A binder at this site has to cover a largely nonpolar stretch of helix while accommodating the charged side chains and exposed backbone around it. The target is an ArsR/SmtB family metalloregulator, a transcription factor from Alphaproteobacteria, and the binder is a nanobody. All structures and binding effects here are computed, not measured.

Target sequence: MRSLASRHRLMILCSLLGGELSVGELGERLGLTQSNLSRHLATLRDEGLVGTRRARTTIYYRITSERVLPILTELYKLFCAEGGVEQGPS

Starting nanobody: QVQLQESGGGLVQAGGSLRLSCAASGSTSSILLMGWYRQAPGKQRELVAVIRNDLTYYADSVKGRFTISRDNAKNTVYLQMDSLRPEDTAVYYCNALANLGGPKEYWGQGTQVTVSS

Predicted structure:
């Protein structure tokens, strides 16, 4: 999946492991401009990795691909949370 | 802190079934996803299945034979193992990924599954 070669798109997927997030919430968490973030989200949608849900005037994103789960499981410890990841038992 | 307790392992004949349970306790609201790994003697630990809300993933070697499920009210994840084969013999470990003041990973103690021919 080409989306997983992008640092920004991986960080978006890591952020969505905890649940749905709006574009505004993702931008704040990742320090990305809305235009840059929207481009990444469009790519993730087109590849079928995320989906949307509308609540009133807000659009939320969530992970919808089963295939991305094992990749994020392996990468979570090393990549998605670089500031505080603890290794599991070796 | 999150604690994981596996149960349900044992000895079973090939073609038989077992159900593993993994009960989570502690800061369970911080759990992002849970899964099962297994490790046979002399082999590396391998992913068996992962569950996150309504999404599930299975290793190819167990697809169609194993089913992962979750009871959110009990904070328990199950692995139903049907059509067991001798090559399924391993120690099975429950795993949880959580965000608790930062990313955390937790493992259970493991439960032995032995499938006799």
């Amino acid at each position: 999946m080409r989306s997983l070669a992008s640092r920004h798109r991986l960080m978006i997927l890591c952020s969505l492991l905890g649940g749905e997030l709006s574009v505004g919430e993702l931008g704040e968490r990742l320090g990305l401009t809305q235009s840059n973030l929207s481009r990444h989200l469009a790519t993730l949608r087109d590849e079928g990795l995320v989906g949307t849900r509308r609540a009133r005037t807000t659009i939320y994103y969530r992970i919808t691909s089963e295939r991305v789960l094992p990749i994020l499981t392996e990468l979570y410890k090393l990549f998605c949370a670089e500031g505080g990841v603890e290794q599991g038992p070796s | 802190q999150v604690q994981l307790q596996e149960s349900g392992g044992g000895l079973v004949q090939a073609g038989g079934s077992l159900r593993l349970s993994c009960a989570a306790s502690g800061s369970t609201s911080s759990i992002l996803l849970m899964g099962w790994y297994r490790q046979a003697p002399g082999k590396q630990r391998e992913l068996v299945a992962v569950i996150r809300n309504d999404l599930t993933y299975y290793a190819d070697s167990v697809k169609g034979r194993f089913t992962i499920s979750r009871d959110n009210a009990k904070n328990t994840v199950y692995l139903q193992m049907d059509s067991l084969r001798p090559e399924d013999t391993a120690v099975y470990y429950c795993n949880a990924l959580a965000n608790l003041g930062g990313p955390k990973e937790y493992w259970g103690q493991g439960t032995q599954v032995t499938v006799s021919s």

Numbering runs sequentially along each chain rather than following an antibody scheme. Each step is compared with the reference, the best design so far, beginning with this nanobody.

## Step 1: Positions 32 and 57

L32->I + Y57->D scores far below the reference. Beforehand, L32 in CDR1 rests against target L17 and Y76, and Y57 in CDR2 covers target P70. The variant cannot be placed reliably. Trading a ring for a small acid plausibly costs nonpolar contact, though either replacement could be responsible.

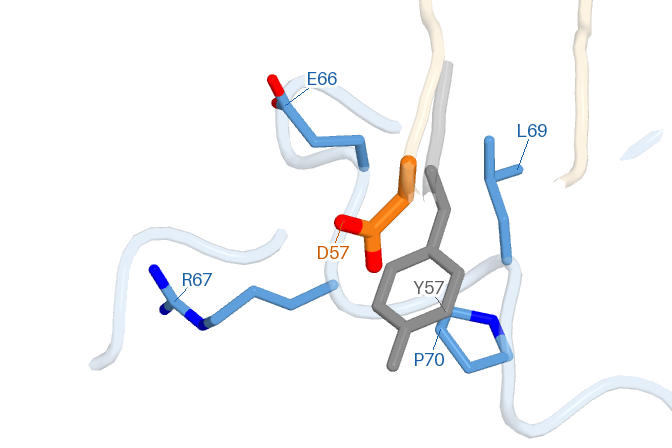
Y57->D beside target L69 and P70, with the old side chain gray, the new one orange and target residues blue. These views use one predicted model apiece and draw its polar contacts as dashes; the description keeps to bonds found in a majority of the models.

## Step 2: Positions 55 and 57

With L55->T + Y57->E, predicted affinity falls sharply. In CDR2, L55 normally lies against target I63 and T64, and Y57 against target P70. No dependable binding mode emerges, perhaps because both nonpolar contacts are handed to polar side chains.

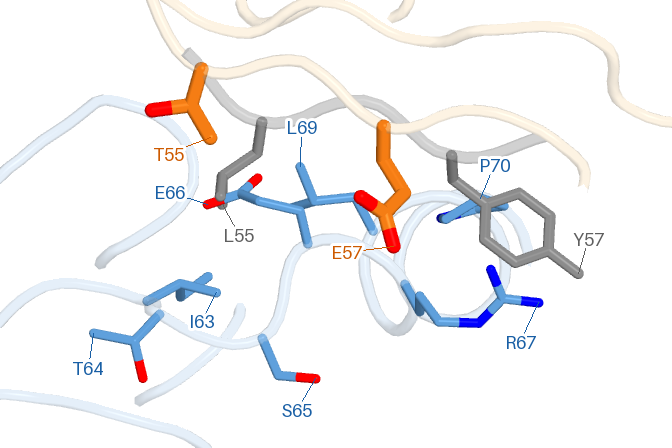
L55->T and Y57->E near target I63, T64 and P70.

## Step 3: Positions 56 and 57

T56->D + Y57->D is computed to be strongly unfavorable. T56 only grazes target E66 and L69, and the new contacts are uncertain. Two acids near target E66 may add repulsion to the loss of the tyrosine ring.

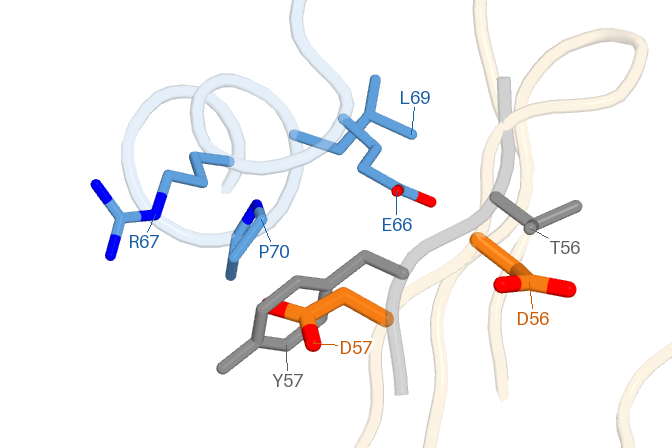
T56->D and Y57->D near target E66, L69 and P70.

## Step 4: Positions 32 and 97

L32->R + L97->E is expected to reduce affinity greatly. Both leucines touch target Y76, and L97 in CDR3 also meets target T73. The variant has no trustworthy placement, consistent with the cost of burying charges in a nonpolar patch.

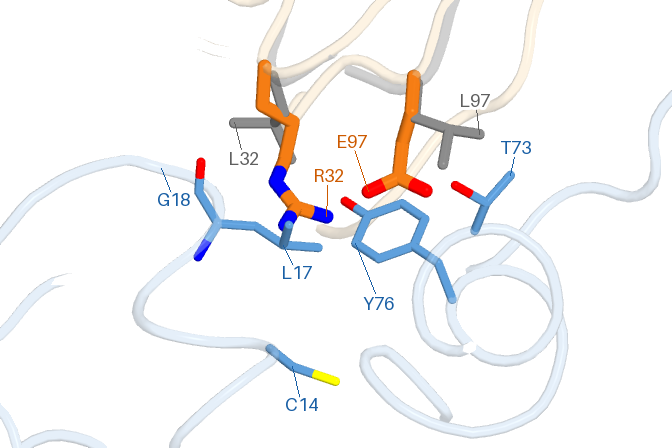
L32->R and L97->E, overlaid on the reference pose, with target L17, T73 and Y76.

## Step 5: Positions 33 and 97

Predicted affinity falls steeply with L33->T + L97->I. In the reference, L33 in CDR1 brushes target L17 and T73, while L97 sits against target T73 and Y76. The new arrangement is unresolved. Both replacements branch close to the backbone, which may fit poorly here.

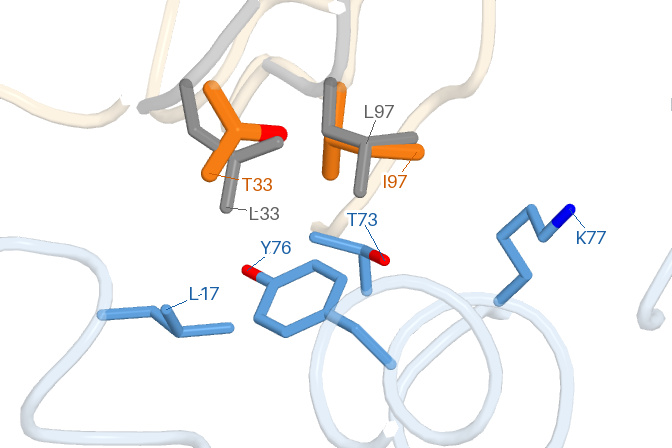
L33->T and L97->I beside target L17, T73 and Y76.

## Step 6: Positions 52 and 99

R52->W + N99->R scores above the reference, and both replacements are carried forward. R52 in CDR2 hydrogen-bonds to the backbone of target L16 and L17 and leans on target L17 and L69. Tryptophan gives up the L16 bond, keeps the rest and adds target I63. Its broad ring seems suited to this nonpolar cluster.

In CDR3, N99 skims target Y76, and R99 skims target C14 and Y76. The contacts point toward W52, but neither replacement is tested alone.

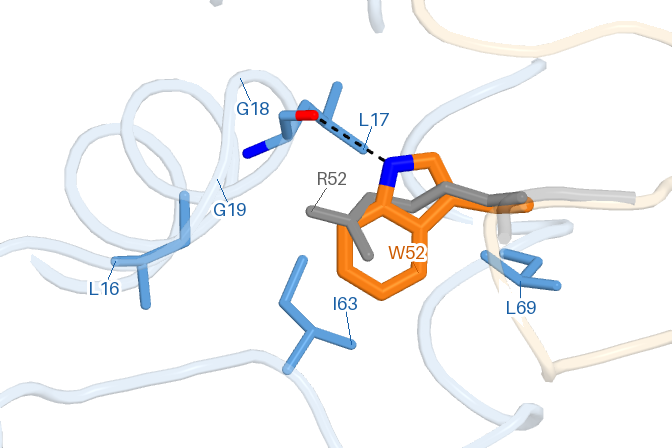
R52->W among target L16, L17, I63 and L69.

## Step 7: Positions 53 and 104

N53->R + K104->A is expected to enhance affinity, and this variant becomes the reference. N53 in CDR2 has no steady partner, whereas arginine hydrogen-bonds to the backbone of target G18. In CDR3, alanine settles against target Y76, which the lysine hardly touches by this stage.

Elsewhere, L32 gains target Q87 and L100 gains target A81, while L55 leaves target E66 and P103 leaves target Y76 and A81. Longer reach at 53, less bulk at 104, or both may help.

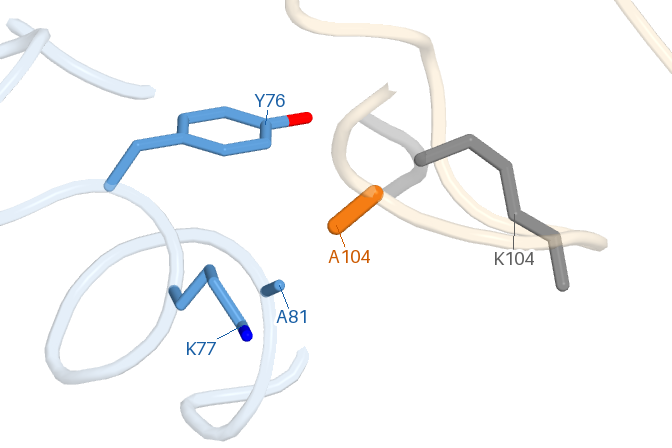
K104->A near target Y76, K77 and A81.

## Step 8: Positions 32 and 97

L32->F + L97->I is computed to be highly unfavorable. F32 keeps target L17 and Y76 but loses target Q87, and I97 retains leucine's partners. L100 and A104 lose their contacts with target A81 and Y76, respectively, although P103 regains target A81. Both replacements are hydrophobic, so shape appears to matter too.

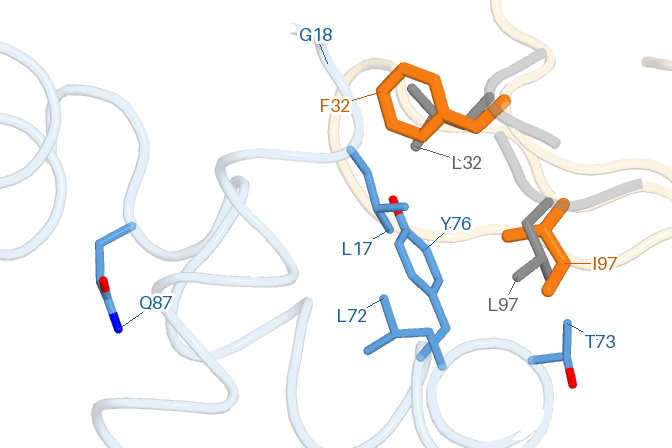
L32->F and L97->I with target L17, T73, Y76 and Q87.

## Step 9: Positions 32 and 57

L32->Y + Y57->Q scores far below the reference. Y32 touches target L17 and G18, abandoning target Y76 and Q87, and L33 shifts from target T73 to L17. Q57 still meets target L69 and P70. A displaced CDR1 or the missing ring at 57 could explain the drop.

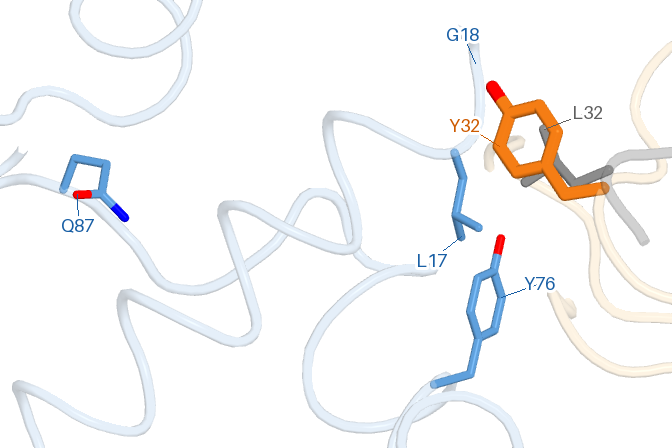
L32->Y with target L17, G18, Y76 and Q87.

## Step 10: Positions 53 and 57

For R53->K + Y57->R, predicted affinity falls a long way. Lysine loses the backbone bond to target G18 and merely grazes target G19. R57 keeps target P70 but exchanges target L69 for E66 and R67. Lysine may lack arginine's bonding geometry, and a charged chain may cover the helix less well than tyrosine.

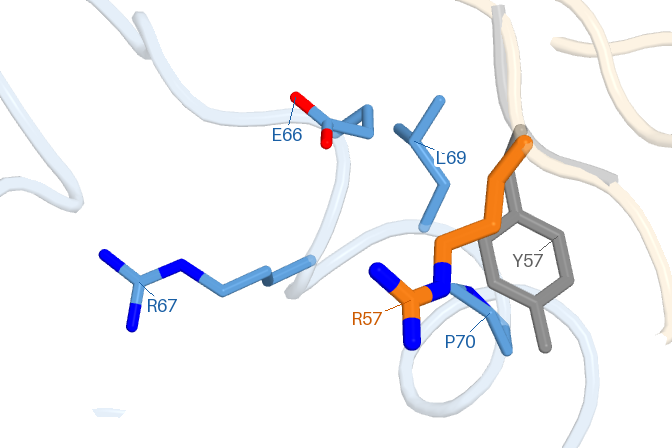
Y57->R beside target E66, R67, L69 and P70.

## Step 11: Positions 55 and 105

L55->F + E105->W is expected to reduce affinity substantially. F55 slides from target I63 toward E66. In CDR3, W105 replaces glutamate's contact on target K77 with one on target Y76, and its backbone bonds to that of target Q87. The whole binder shifts, possibly to accommodate the added bulk, pulling L32 off target Y76 and bringing R99 near the like-charged target R29.

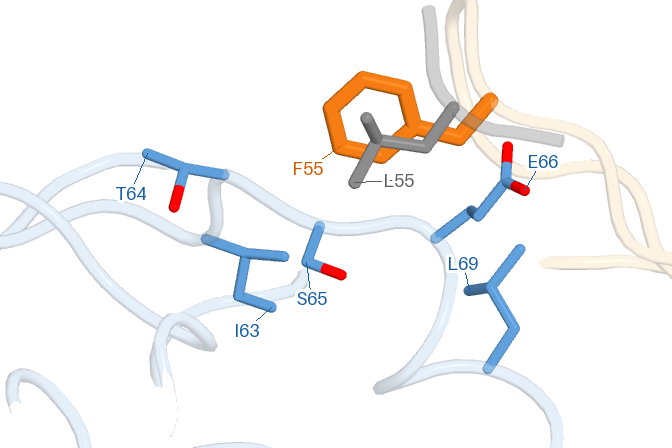
L55->F along target I63, T64, S65 and E66.

## Step 12: Positions 52 and 100

W52->F + L100->R scores about level with the reference and is not kept. Phenylalanine preserves the packing on target L17, I63 and L69 but cannot donate tryptophan's hydrogen bond. R100 in CDR3 trades contact with target A81 and G84 for a salt bridge to target E82. Meanwhile, R53 loses its backbone bond and approaches target R62. Gains and losses may cancel.

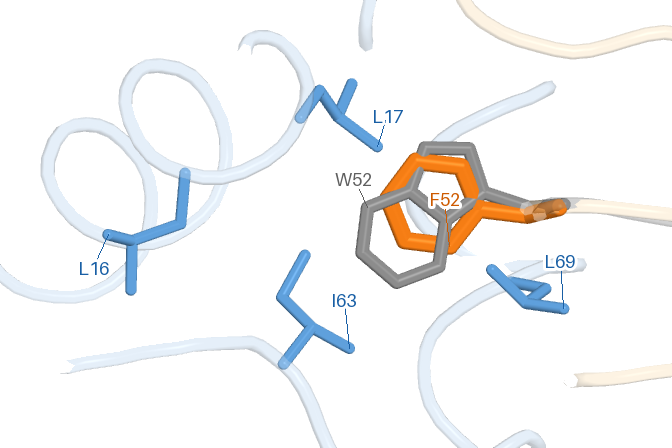
W52->F among target L16, L17, I63 and L69.

## Step 13: Positions 97 and 105

L97->E + E105->S is computed to be very unfavorable. The reference sets L97 against target T73 and Y76, and E105 against target K77, but the variant's contacts cannot be assigned. As in step 4, an acid probably suits leucine's site poorly, and serine also removes a charge complementary to target K77.

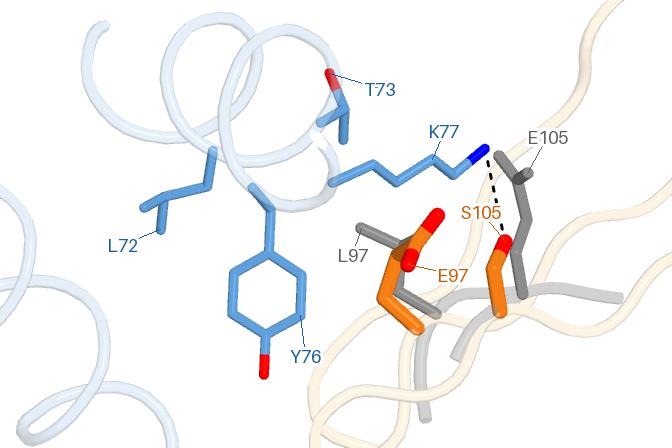
L97->E and E105->S near target T73, Y76 and K77.

## Step 14: Positions 53 and 99

Predicted affinity falls heavily with R53->L + R99->S. In the current reference, these arginines bond to the backbone of target G18 and Q87, respectively. No reliable complex emerges, perhaps because leucine's side chain cannot hydrogen-bond and serine has little reach.

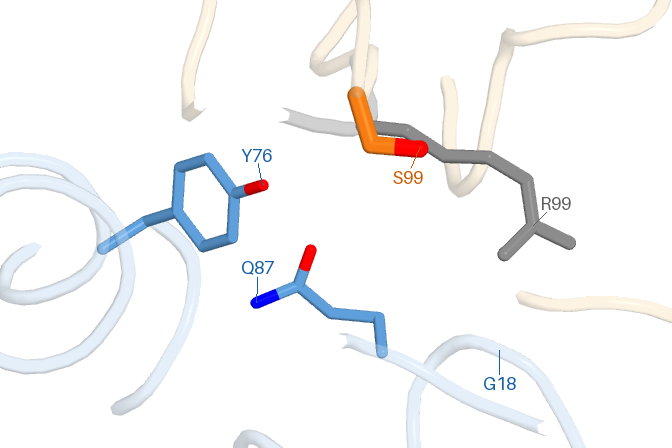
R99->S, overlaid on the reference pose, with target G18, Y76 and Q87.

## Step 15: Positions 56 and 57

T56->R + Y57->M scores far below the reference. T56 is peripheral, whereas Y57 covers target L69 and P70. Where the variant sits is unclear. Flexible methionine may be a poor substitute for a flat ring, though the arginine could also interfere.

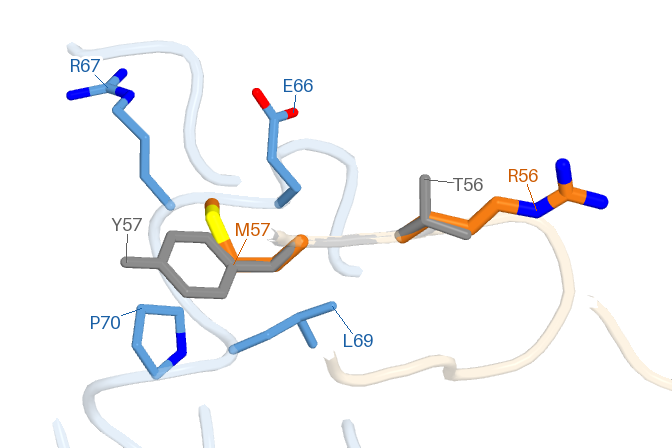
T56->R and Y57->M, overlaid on the reference pose, near target E66, L69 and P70.

## Step 16: Positions 57 and 98

Y57->W + A98->M leaves predicted affinity essentially unchanged, so the reference stays. W57 keeps target L69 and P70 and adds target E66. In CDR3, M98 retains alanine's hydrogen bond to target Y76, which uses the binder's backbone. Framework Y37 gains a bond to target E74, while L32 loses target Q87. Keeping an aromatic ring at 57 may explain the tolerance.

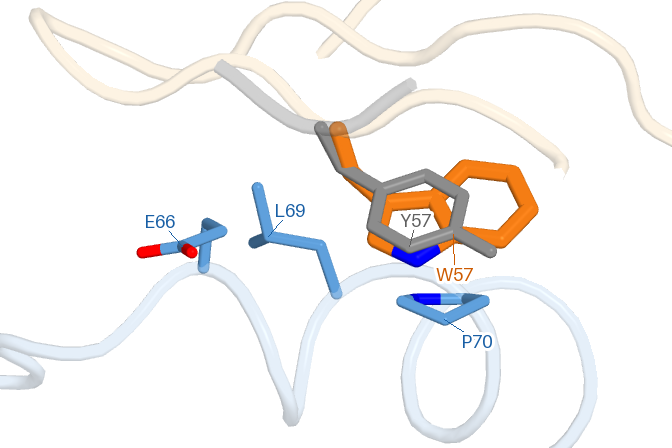
Y57->W beside target E66, L69 and P70.

## What the target wants

The best design comes from step 7, carries R52->W + N53->R + N99->R + K104->A, and scores far above the start, with a confidently modelled interface.

Final sequence: QVQLQESGGGLVQAGGSLRLSCAASGSTSSILLMGWYRQAPGKQRELVAVIWRDLTYYADSVKGRFTISRDNAKNTVYLQMDSLRPEDTAVYYCNALARLGGPAEYWGQGTQVTVSS

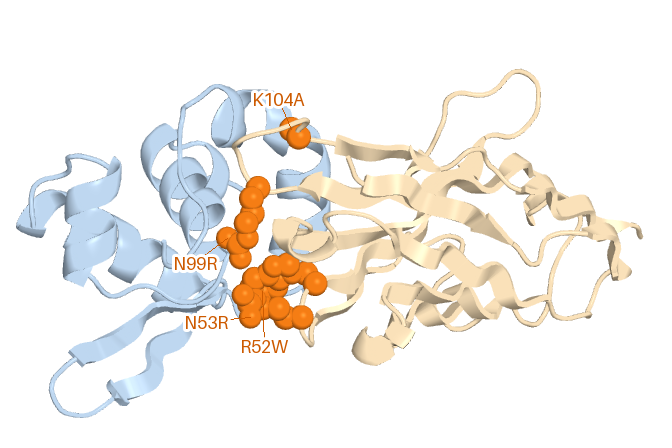
The final complex, with the target pale blue, the binder pale orange and side chains that differ from the start as orange spheres.

The predictions favor a closely fitted nonpolar center: leucines at 32 and 97 against target Y76, L55 against target I63, and aromatic rings at 52 and 57 over target L17, L69 and P70. At the edges, they favor arginines at 53 and 99 that reach the target's backbone, a small residue at 104, and E105 beside target K77.

Because every replacement comes paired, these individual roles are inferences. The predictions argue against designs that lose the ring at 57, put charge at 32 or 97, or reshape the central leucines, even with other hydrophobic side chains.